The target is a DUF427 domain-containing protein.

Target sequence: MKAIWNDIVLAESDDTVVVEGNHYFPPESLNENYLQTSDHRTTCPWKGRAHYYDLVENGTRAENAAWYYPDPSDEASEIKDHVAFYTSQVEVTE

Starting nanobody (VHH), numbered sequentially: QWQLVESGGGLVQAGGSLRLSCTASGFTLSEYNAGWYRQTAGNEREWVAFISPEGNTHYADSVKGRFTISRDNAKNTVYLQMNSLKPEDTAVYYCATYDANEGAFSDEELYWGQGTPVTVSS

Every structure and binding effect described here is predicted by computation rather than measured.

## Candidate 1: p.Glu108Leu

With p.Glu108Leu in the binder's CDR3, computed binding goes down. Glu108 has no stable contact with the target, and the leucine variant cannot be placed reliably, so contacts do not explain the cost of this lost charge. The starting design remains the incumbent, the best design so far.

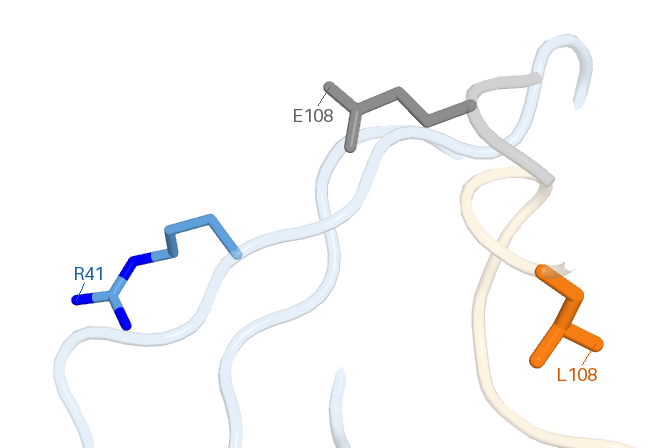
The p.Glu108Leu variant is laid onto the incumbent's pose near target Arg41, with the old side chain gray, the new one orange and the target blue. In every panel, a dashed line is a polar contact in that particular model; the discussion ignores those that don't recur across predictions.

## Candidate 2: p.Gly103Phe

The CDR3 substitution p.Gly103Phe gives a poorer predicted binder. Gly103 lightly brushes target Asn22, Trp67 and Tyr86, whereas the phenylalanine variant has no dependable binding geometry. The ring may crowd the site, or the loop may need glycine's backbone freedom.

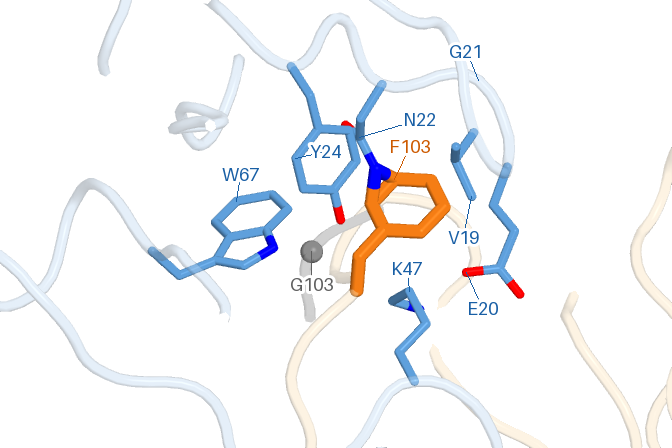
Substitution p.Gly103Phe is shown with target residues including Glu20, Asn22 and Trp67.

## Candidate 3: p.His58Tyr

In CDR2, p.His58Tyr leaves computed binding about level, and the incumbent stays. His58 rests against target Trp46 and hydrogen-bonds to target Glu75; tyrosine keeps only the packing. New contacts elsewhere, including a salt bridge from binder Lys64 to Glu75, may offset the missing bond.

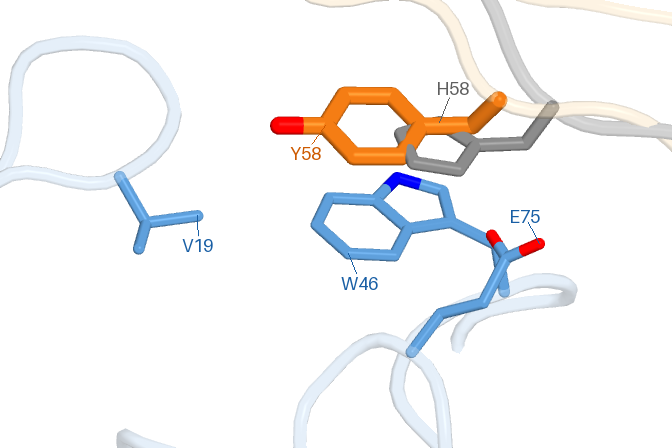
Target Val19, Trp46 and Glu75 are drawn around p.His58Tyr.

## Candidate 4: p.Tyr98Glu and p.Asp107His

Together, p.Tyr98Glu and p.Asp107His in CDR3 are expected to hurt binding. Tyr98 has no persistent partner on the target, and Asp107 only grazes target Thr43. The variant's placement is uncertain, so the loss cannot be traced to a contact or to either substitution.

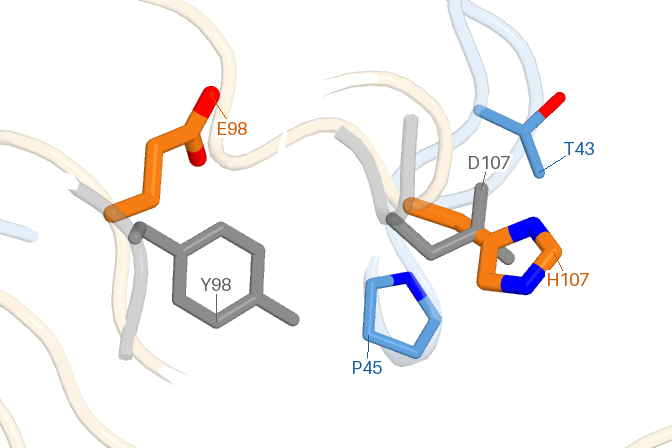
Substitutions p.Tyr98Glu and p.Asp107His appear with target Thr43 and Pro45.

## Candidate 5: p.Gly103Asp

The candidate carrying p.Gly103Asp is inferior by the score. Glycine's light contacts with target Asn22, Trp67 and Tyr86 give way to a complex that cannot be modelled with confidence. A small acid shares phenylalanine's outcome, which suggests a problem beyond aromatic bulk.

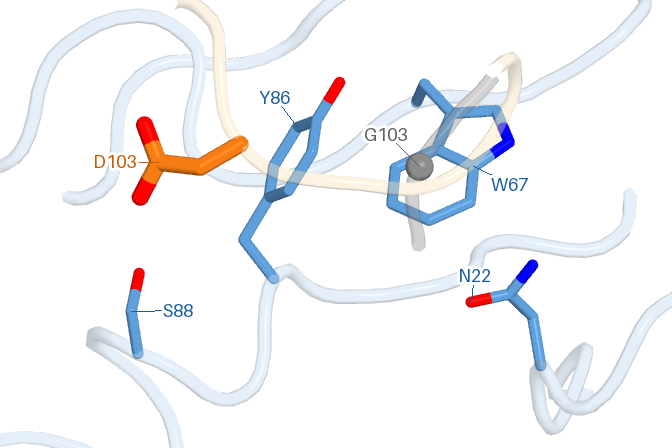
The p.Gly103Asp variant is overlaid on the incumbent's pose beside target Asn22, Trp67, Tyr86 and Ser88.

## Candidate 6: p.Asp107Glu

Lengthening a CDR3 acid by one methylene, p.Asp107Glu yields a better predicted binder and becomes the incumbent. Aspartate's marginal contact with target Thr43 is replaced by no consistent contact, and binder Ser106 stops packing against target Thr42. These changes do not account for the improvement.

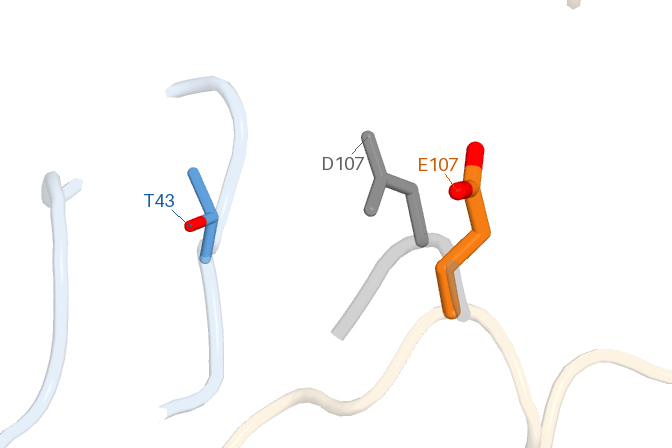
Substitution p.Asp107Glu is shown near target Thr43.

## Candidate 7: p.Phe50Leu and p.Gly103Phe

When p.Phe50Leu in CDR2 accompanies p.Gly103Phe, computed binding goes down. Phe50 lies against target Pro45 in the incumbent, while leucine lies against target Trp46. Phe103 retains only a faint contact with target Tyr86. Its earlier result makes it a plausible cause, but the leucine's effect is not isolated.

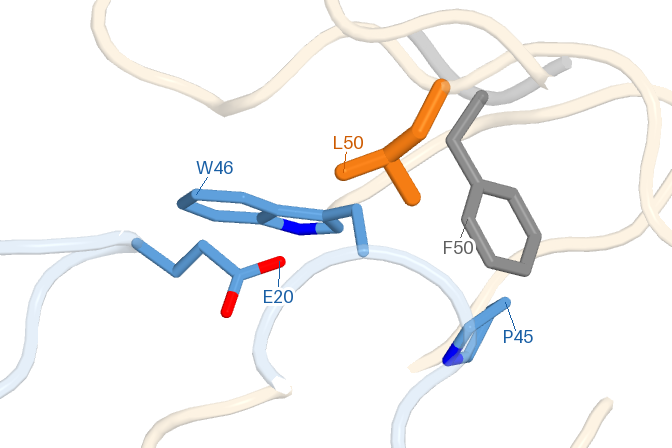
Substitution p.Phe50Leu is drawn with target Glu20, Pro45 and Trp46.

## Candidate 8: p.Asn101Ser and p.Ser106Asp

The CDR3 pair p.Asn101Ser and p.Ser106Asp is superior by the score, and both join Glu107 in the incumbent. Ser101, like asparagine, only skims target Glu20, Asn22 and Thr87. Asp106 packs against target Thr42, which serine scarcely reaches, and the backbone of binder Ala104 gains a hydrogen bond to target Tyr86. The loop may sit more snugly, though neither substitution can be credited alone.

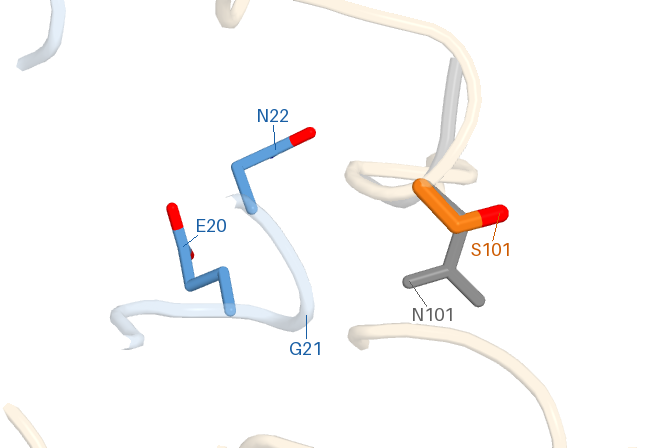
Target Glu20, Gly21 and Asn22 are shown beside p.Asn101Ser.

## Candidate 9: p.Phe50Ala and p.Glu102Gln

Combining p.Phe50Ala in CDR2 with p.Glu102Gln in CDR3 produces a poorer predicted binder. Alanine loses the ring's packing against target Pro45. Glu102 grazes target Tyr86, and neutral glutamine adds only glancing contacts with target Asn22 and Thr87. Lost hydrophobic surface is a plausible cause, but the lost charge may also matter.

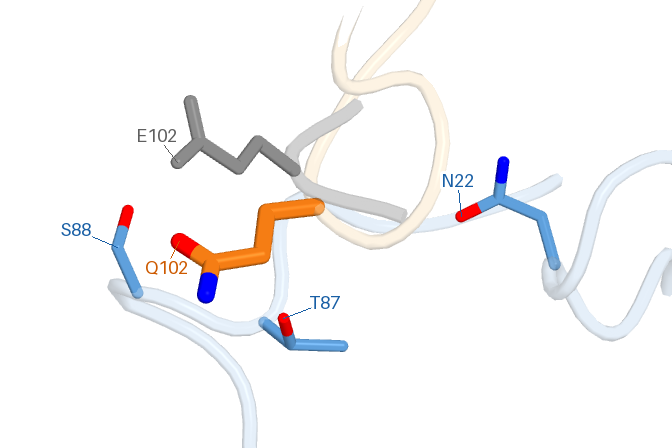
Substitution p.Glu102Gln appears with target Asn22, Thr87 and Ser88.

## Candidate 10: p.Asn33Tyr

With p.Asn33Tyr in CDR1, computed binding goes up, and the substitution is carried forward. Asparagine hardly reaches target Glu20, whereas tyrosine hydrogen-bonds to it and packs against both Glu20 and target Trp46. A ring tipped with a hydroxyl appears well suited to this mixed acidic and aromatic patch.

CDR3 contacts also shift. Binder Glu102 engages target Tyr86 and Ser88, and binder Phe105 meets Trp46, while binder Tyr98 and Ala100 give up contacts around target Glu20 and Asn22.

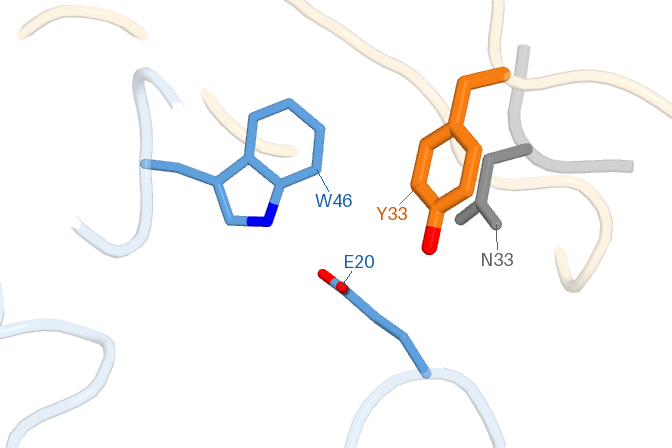
Substitution p.Asn33Tyr is shown with target Glu20 and Trp46.

## Candidate 11: p.Gly103Leu

Substitution p.Gly103Leu is expected to hurt binding. Leucine packs against target Tyr86, which glycine only brushes, but two hydrogen bonds disappear: binder Glu102 to target Ser88, and the binder Ala104 backbone to Tyr86. The added side chain seems to unsettle its neighbours.

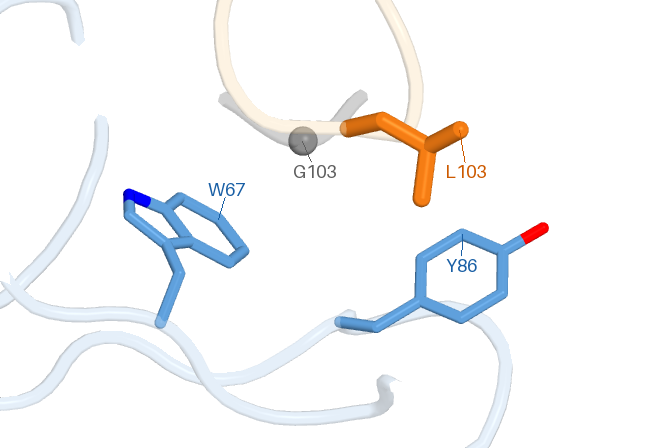
Target Trp67 and Tyr86 are drawn beside p.Gly103Leu.

## Candidate 12: p.Gly103Tyr

The p.Gly103Tyr variant is a far poorer predicted binder. Tyrosine also gains packing against target Tyr86 and costs the same two hydrogen bonds, while binder His58 loses its packing against target Glu75. Aromatic, aliphatic and acidic replacements all fall short, suggesting that this loop depends on glycine's small size or flexibility.

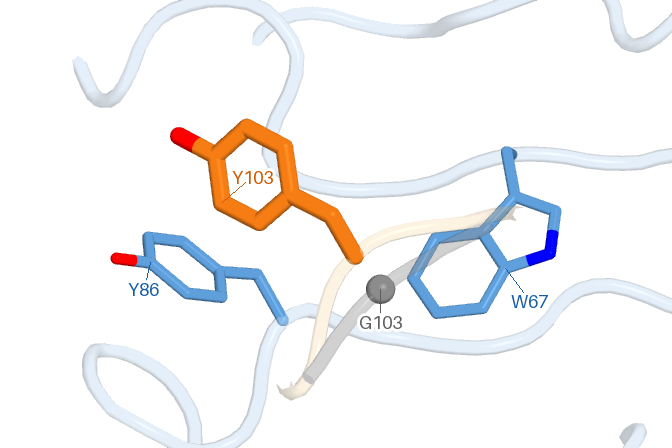
Substitution p.Gly103Tyr appears with target Trp67 and Tyr86.

## Candidate 13: p.Asp106Gln and p.Glu107Tyr

With p.Asp106Gln and p.Glu107Tyr removing two CDR3 charges, computed binding goes down sharply. Glutamine preserves the packing against target Thr42, but Tyr107 lacks the main-chain hydrogen bond that Glu107 makes to target Thr43 in the incumbent. Binder Tyr33 and Phe50 also lose their packing against target Trp46. The disturbance seems to spread across the interface, and neither substitution is isolated as its cause.

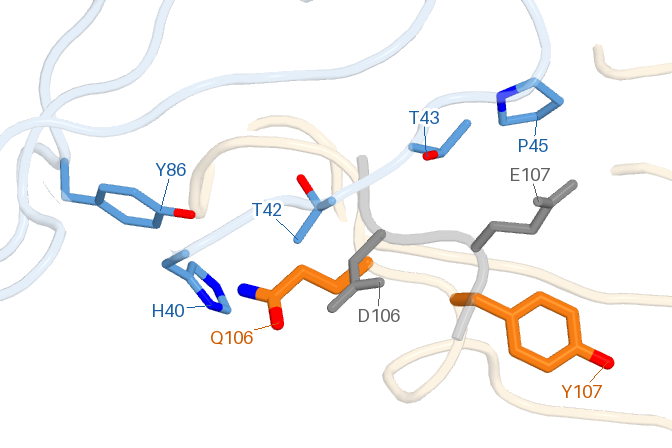
Substitutions p.Asp106Gln and p.Glu107Tyr are shown with target residues including Thr42, Thr43 and Pro45.

## Candidate 14: p.Glu102Asp

The conservative p.Glu102Asp is roughly equivalent by the score and is not adopted. Like glutamate, aspartate packs against target Tyr86 and hydrogen-bonds to target Ser88. It adds bonds to the target Thr87 side chain and the backbones of Thr87 and Ser88. These may do little more than repay the cost of removing water from the polar groups.

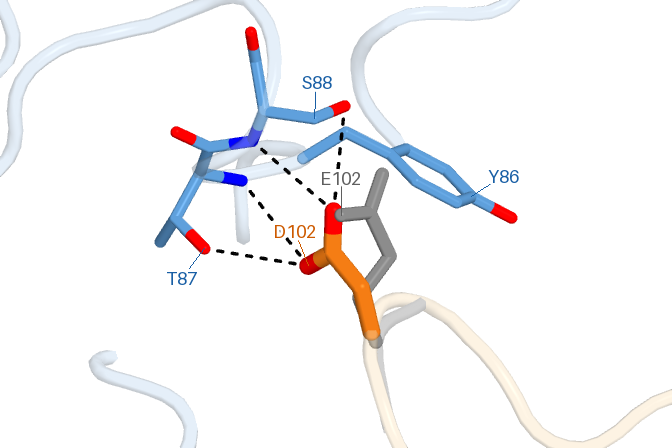
Target Tyr86, Thr87 and Ser88 are drawn around p.Glu102Asp.

## Candidate 15: p.Phe105Trp

Enlarging a CDR3 ring through p.Phe105Trp is expected to hurt binding greatly. Phe105 nestles against target Cys44, Pro45 and Trp46. Tryptophan keeps the first two and gains a backbone hydrogen bond to target Thr42, but loses Trp46. Binder Glu102 also loses its hold on target Tyr86 and Ser88, suggesting that the larger ring displaces the loop.

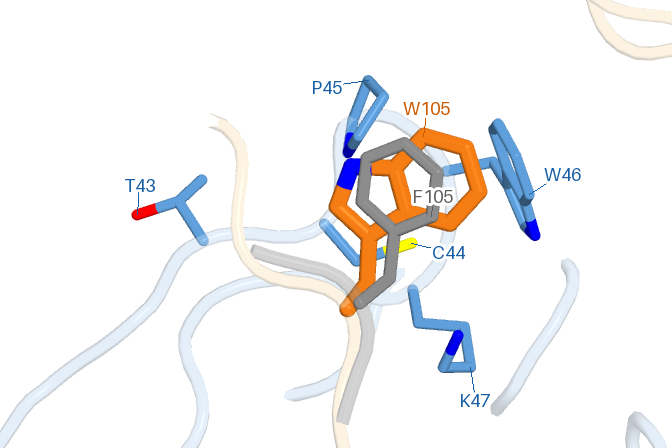
Substitution p.Phe105Trp is shown with target Thr43 through Lys47.

## Candidate 16: p.His58Tyr and p.Ala104Val

Pairing p.His58Tyr with p.Ala104Val gives a candidate that is far inferior by the score. Tyr58 still packs against target Trp46 but trades histidine's hydrogen bonds to target Trp46 and Glu75 for one to target Glu20. In CDR3, Ala104 packs against target Trp67 and bonds through its backbone to target Tyr86; valine packs against both but loses the bond. Since p.His58Tyr alone is neutral in the starting design, the branched valine is the likelier cause.

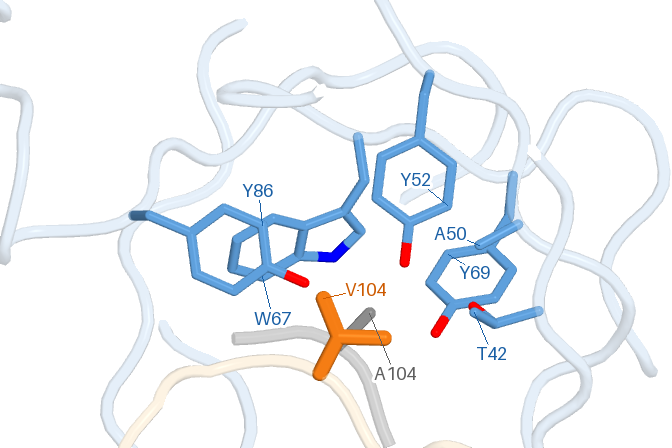
Substitution p.Ala104Val appears among target residues including Tyr52, Trp67, Tyr69 and Tyr86.

## Candidate 17: p.Phe105Asp

After p.Phe105Asp, computed binding goes down steeply. Aspartate keeps the contact with target Cys44 and forms a salt bridge with target Lys47, but loses target Pro45 and Trp46 and sits near the like charge of target Glu20. Binder Tyr33 and Phe50 also stop packing against Trp46. One ion pair appears to be a poor exchange for this aromatic cluster.

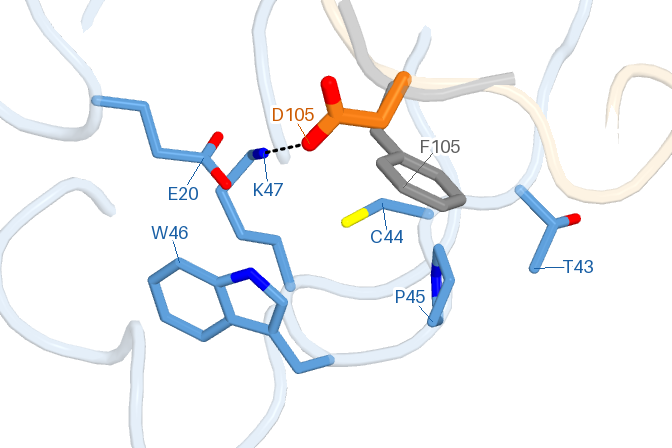
Substitution p.Phe105Asp is drawn with target Glu20 and Thr43 through Lys47.

## Candidate 18: p.His58Tyr and p.Glu108Asp

The combination of p.His58Tyr and p.Glu108Asp is a comparable predicted binder, so the incumbent stands. Tyr58 again keeps its packing against target Trp46 and bonds to target Glu20, while binder Lys64 takes over target Glu75. Neither acid at binder position 108 makes a lasting contact. This tolerance of Tyr58 strengthens the inference that valine drives the loss in candidate 16.

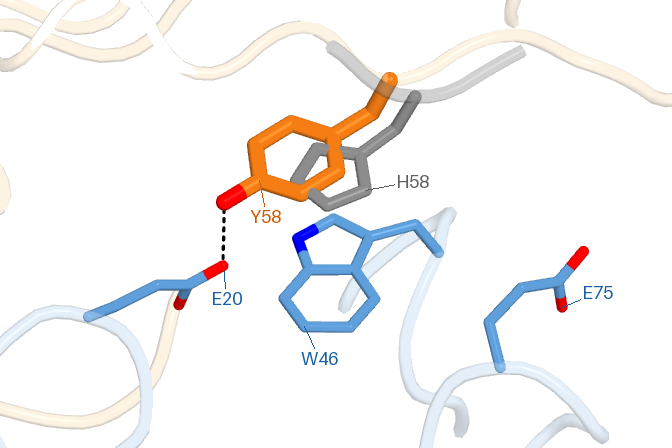
Target Glu20, Trp46 and Glu75 are shown around p.His58Tyr.

## Candidate 19: p.Phe105Thr

Substitution p.Phe105Thr makes a much poorer predicted binder. Threonine reaches target Cys44 and Pro45 but not Trp46, which also loses its packing with binder Tyr33 and Phe50. Larger, charged and small polar replacements all forfeit the Trp46 contact, pointing to a specific fit for phenylalanine.

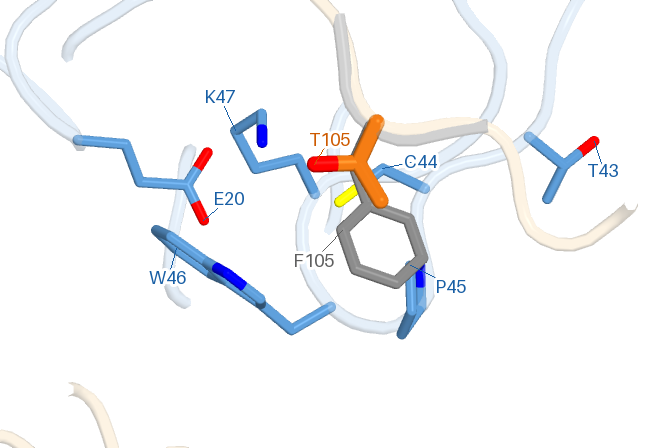
Substitution p.Phe105Thr appears with target Glu20 and Thr43 through Lys47.

## The resulting design and the target's preferences

The best design overall is candidate 10, which carries p.Asn33Tyr, p.Asn101Ser, p.Ser106Asp and p.Asp107Glu. It is a far better predicted binder than the start, and its interface is modelled with confidence.

Final sequence: QWQLVESGGGLVQAGGSLRLSCTASGFTLSEYYAGWYRQTAGNEREWVAFISPEGNTHYADSVKGRFTISRDNAKNTVYLQMNSLKPEDTAVYYCATYDASEGAFDEEELYWGQGTPVTVSS

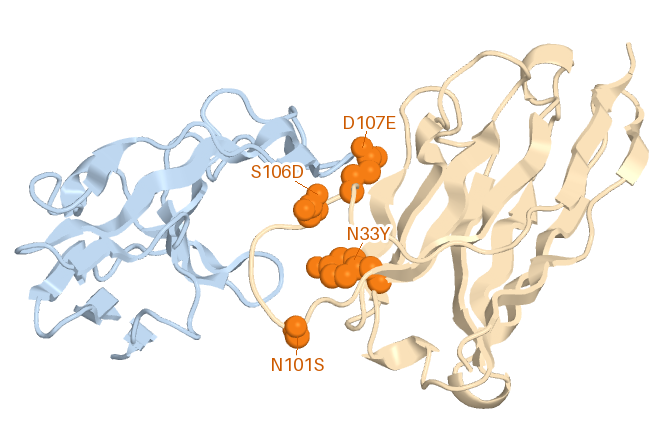
The whole final complex shows the target in pale blue and the binder in pale orange, with side chains that differ from the start as orange spheres.

The predictions favor a binder that surrounds target Trp46 and neighbouring Pro45 with rings: Tyr33, framework Trp47, Phe50, His58 and Phe105. Position 105 strongly prefers phenylalanine to every alternative tried. Position 33 benefits from tyrosine, which also hydrogen-bonds to target Glu20, and position 58 accepts either histidine or tyrosine.

Near target Trp67 and Tyr86, they favor a compact CDR3 segment, with glycine at 103 and alanine at 104, preceded by either acid at 102 to bond with target Ser88. Binder Asp106 and Glu107 lie along target Thr42 and Thr43, although the evidence for Asp106 comes only from paired substitutions and Glu107 makes its contact through the backbone.

The predictions disfavor adding a side chain at binder position 103, replacing Phe105 and placing leucine at 108. Less certainly, they disfavor branching at 104, shrinking Phe50 and removing both acids at 106 and 107. Added packing or polar contacts are not expected to help when they cost the aromatic cluster at target Trp46 or the binder's backbone hydrogen bond to target Tyr86.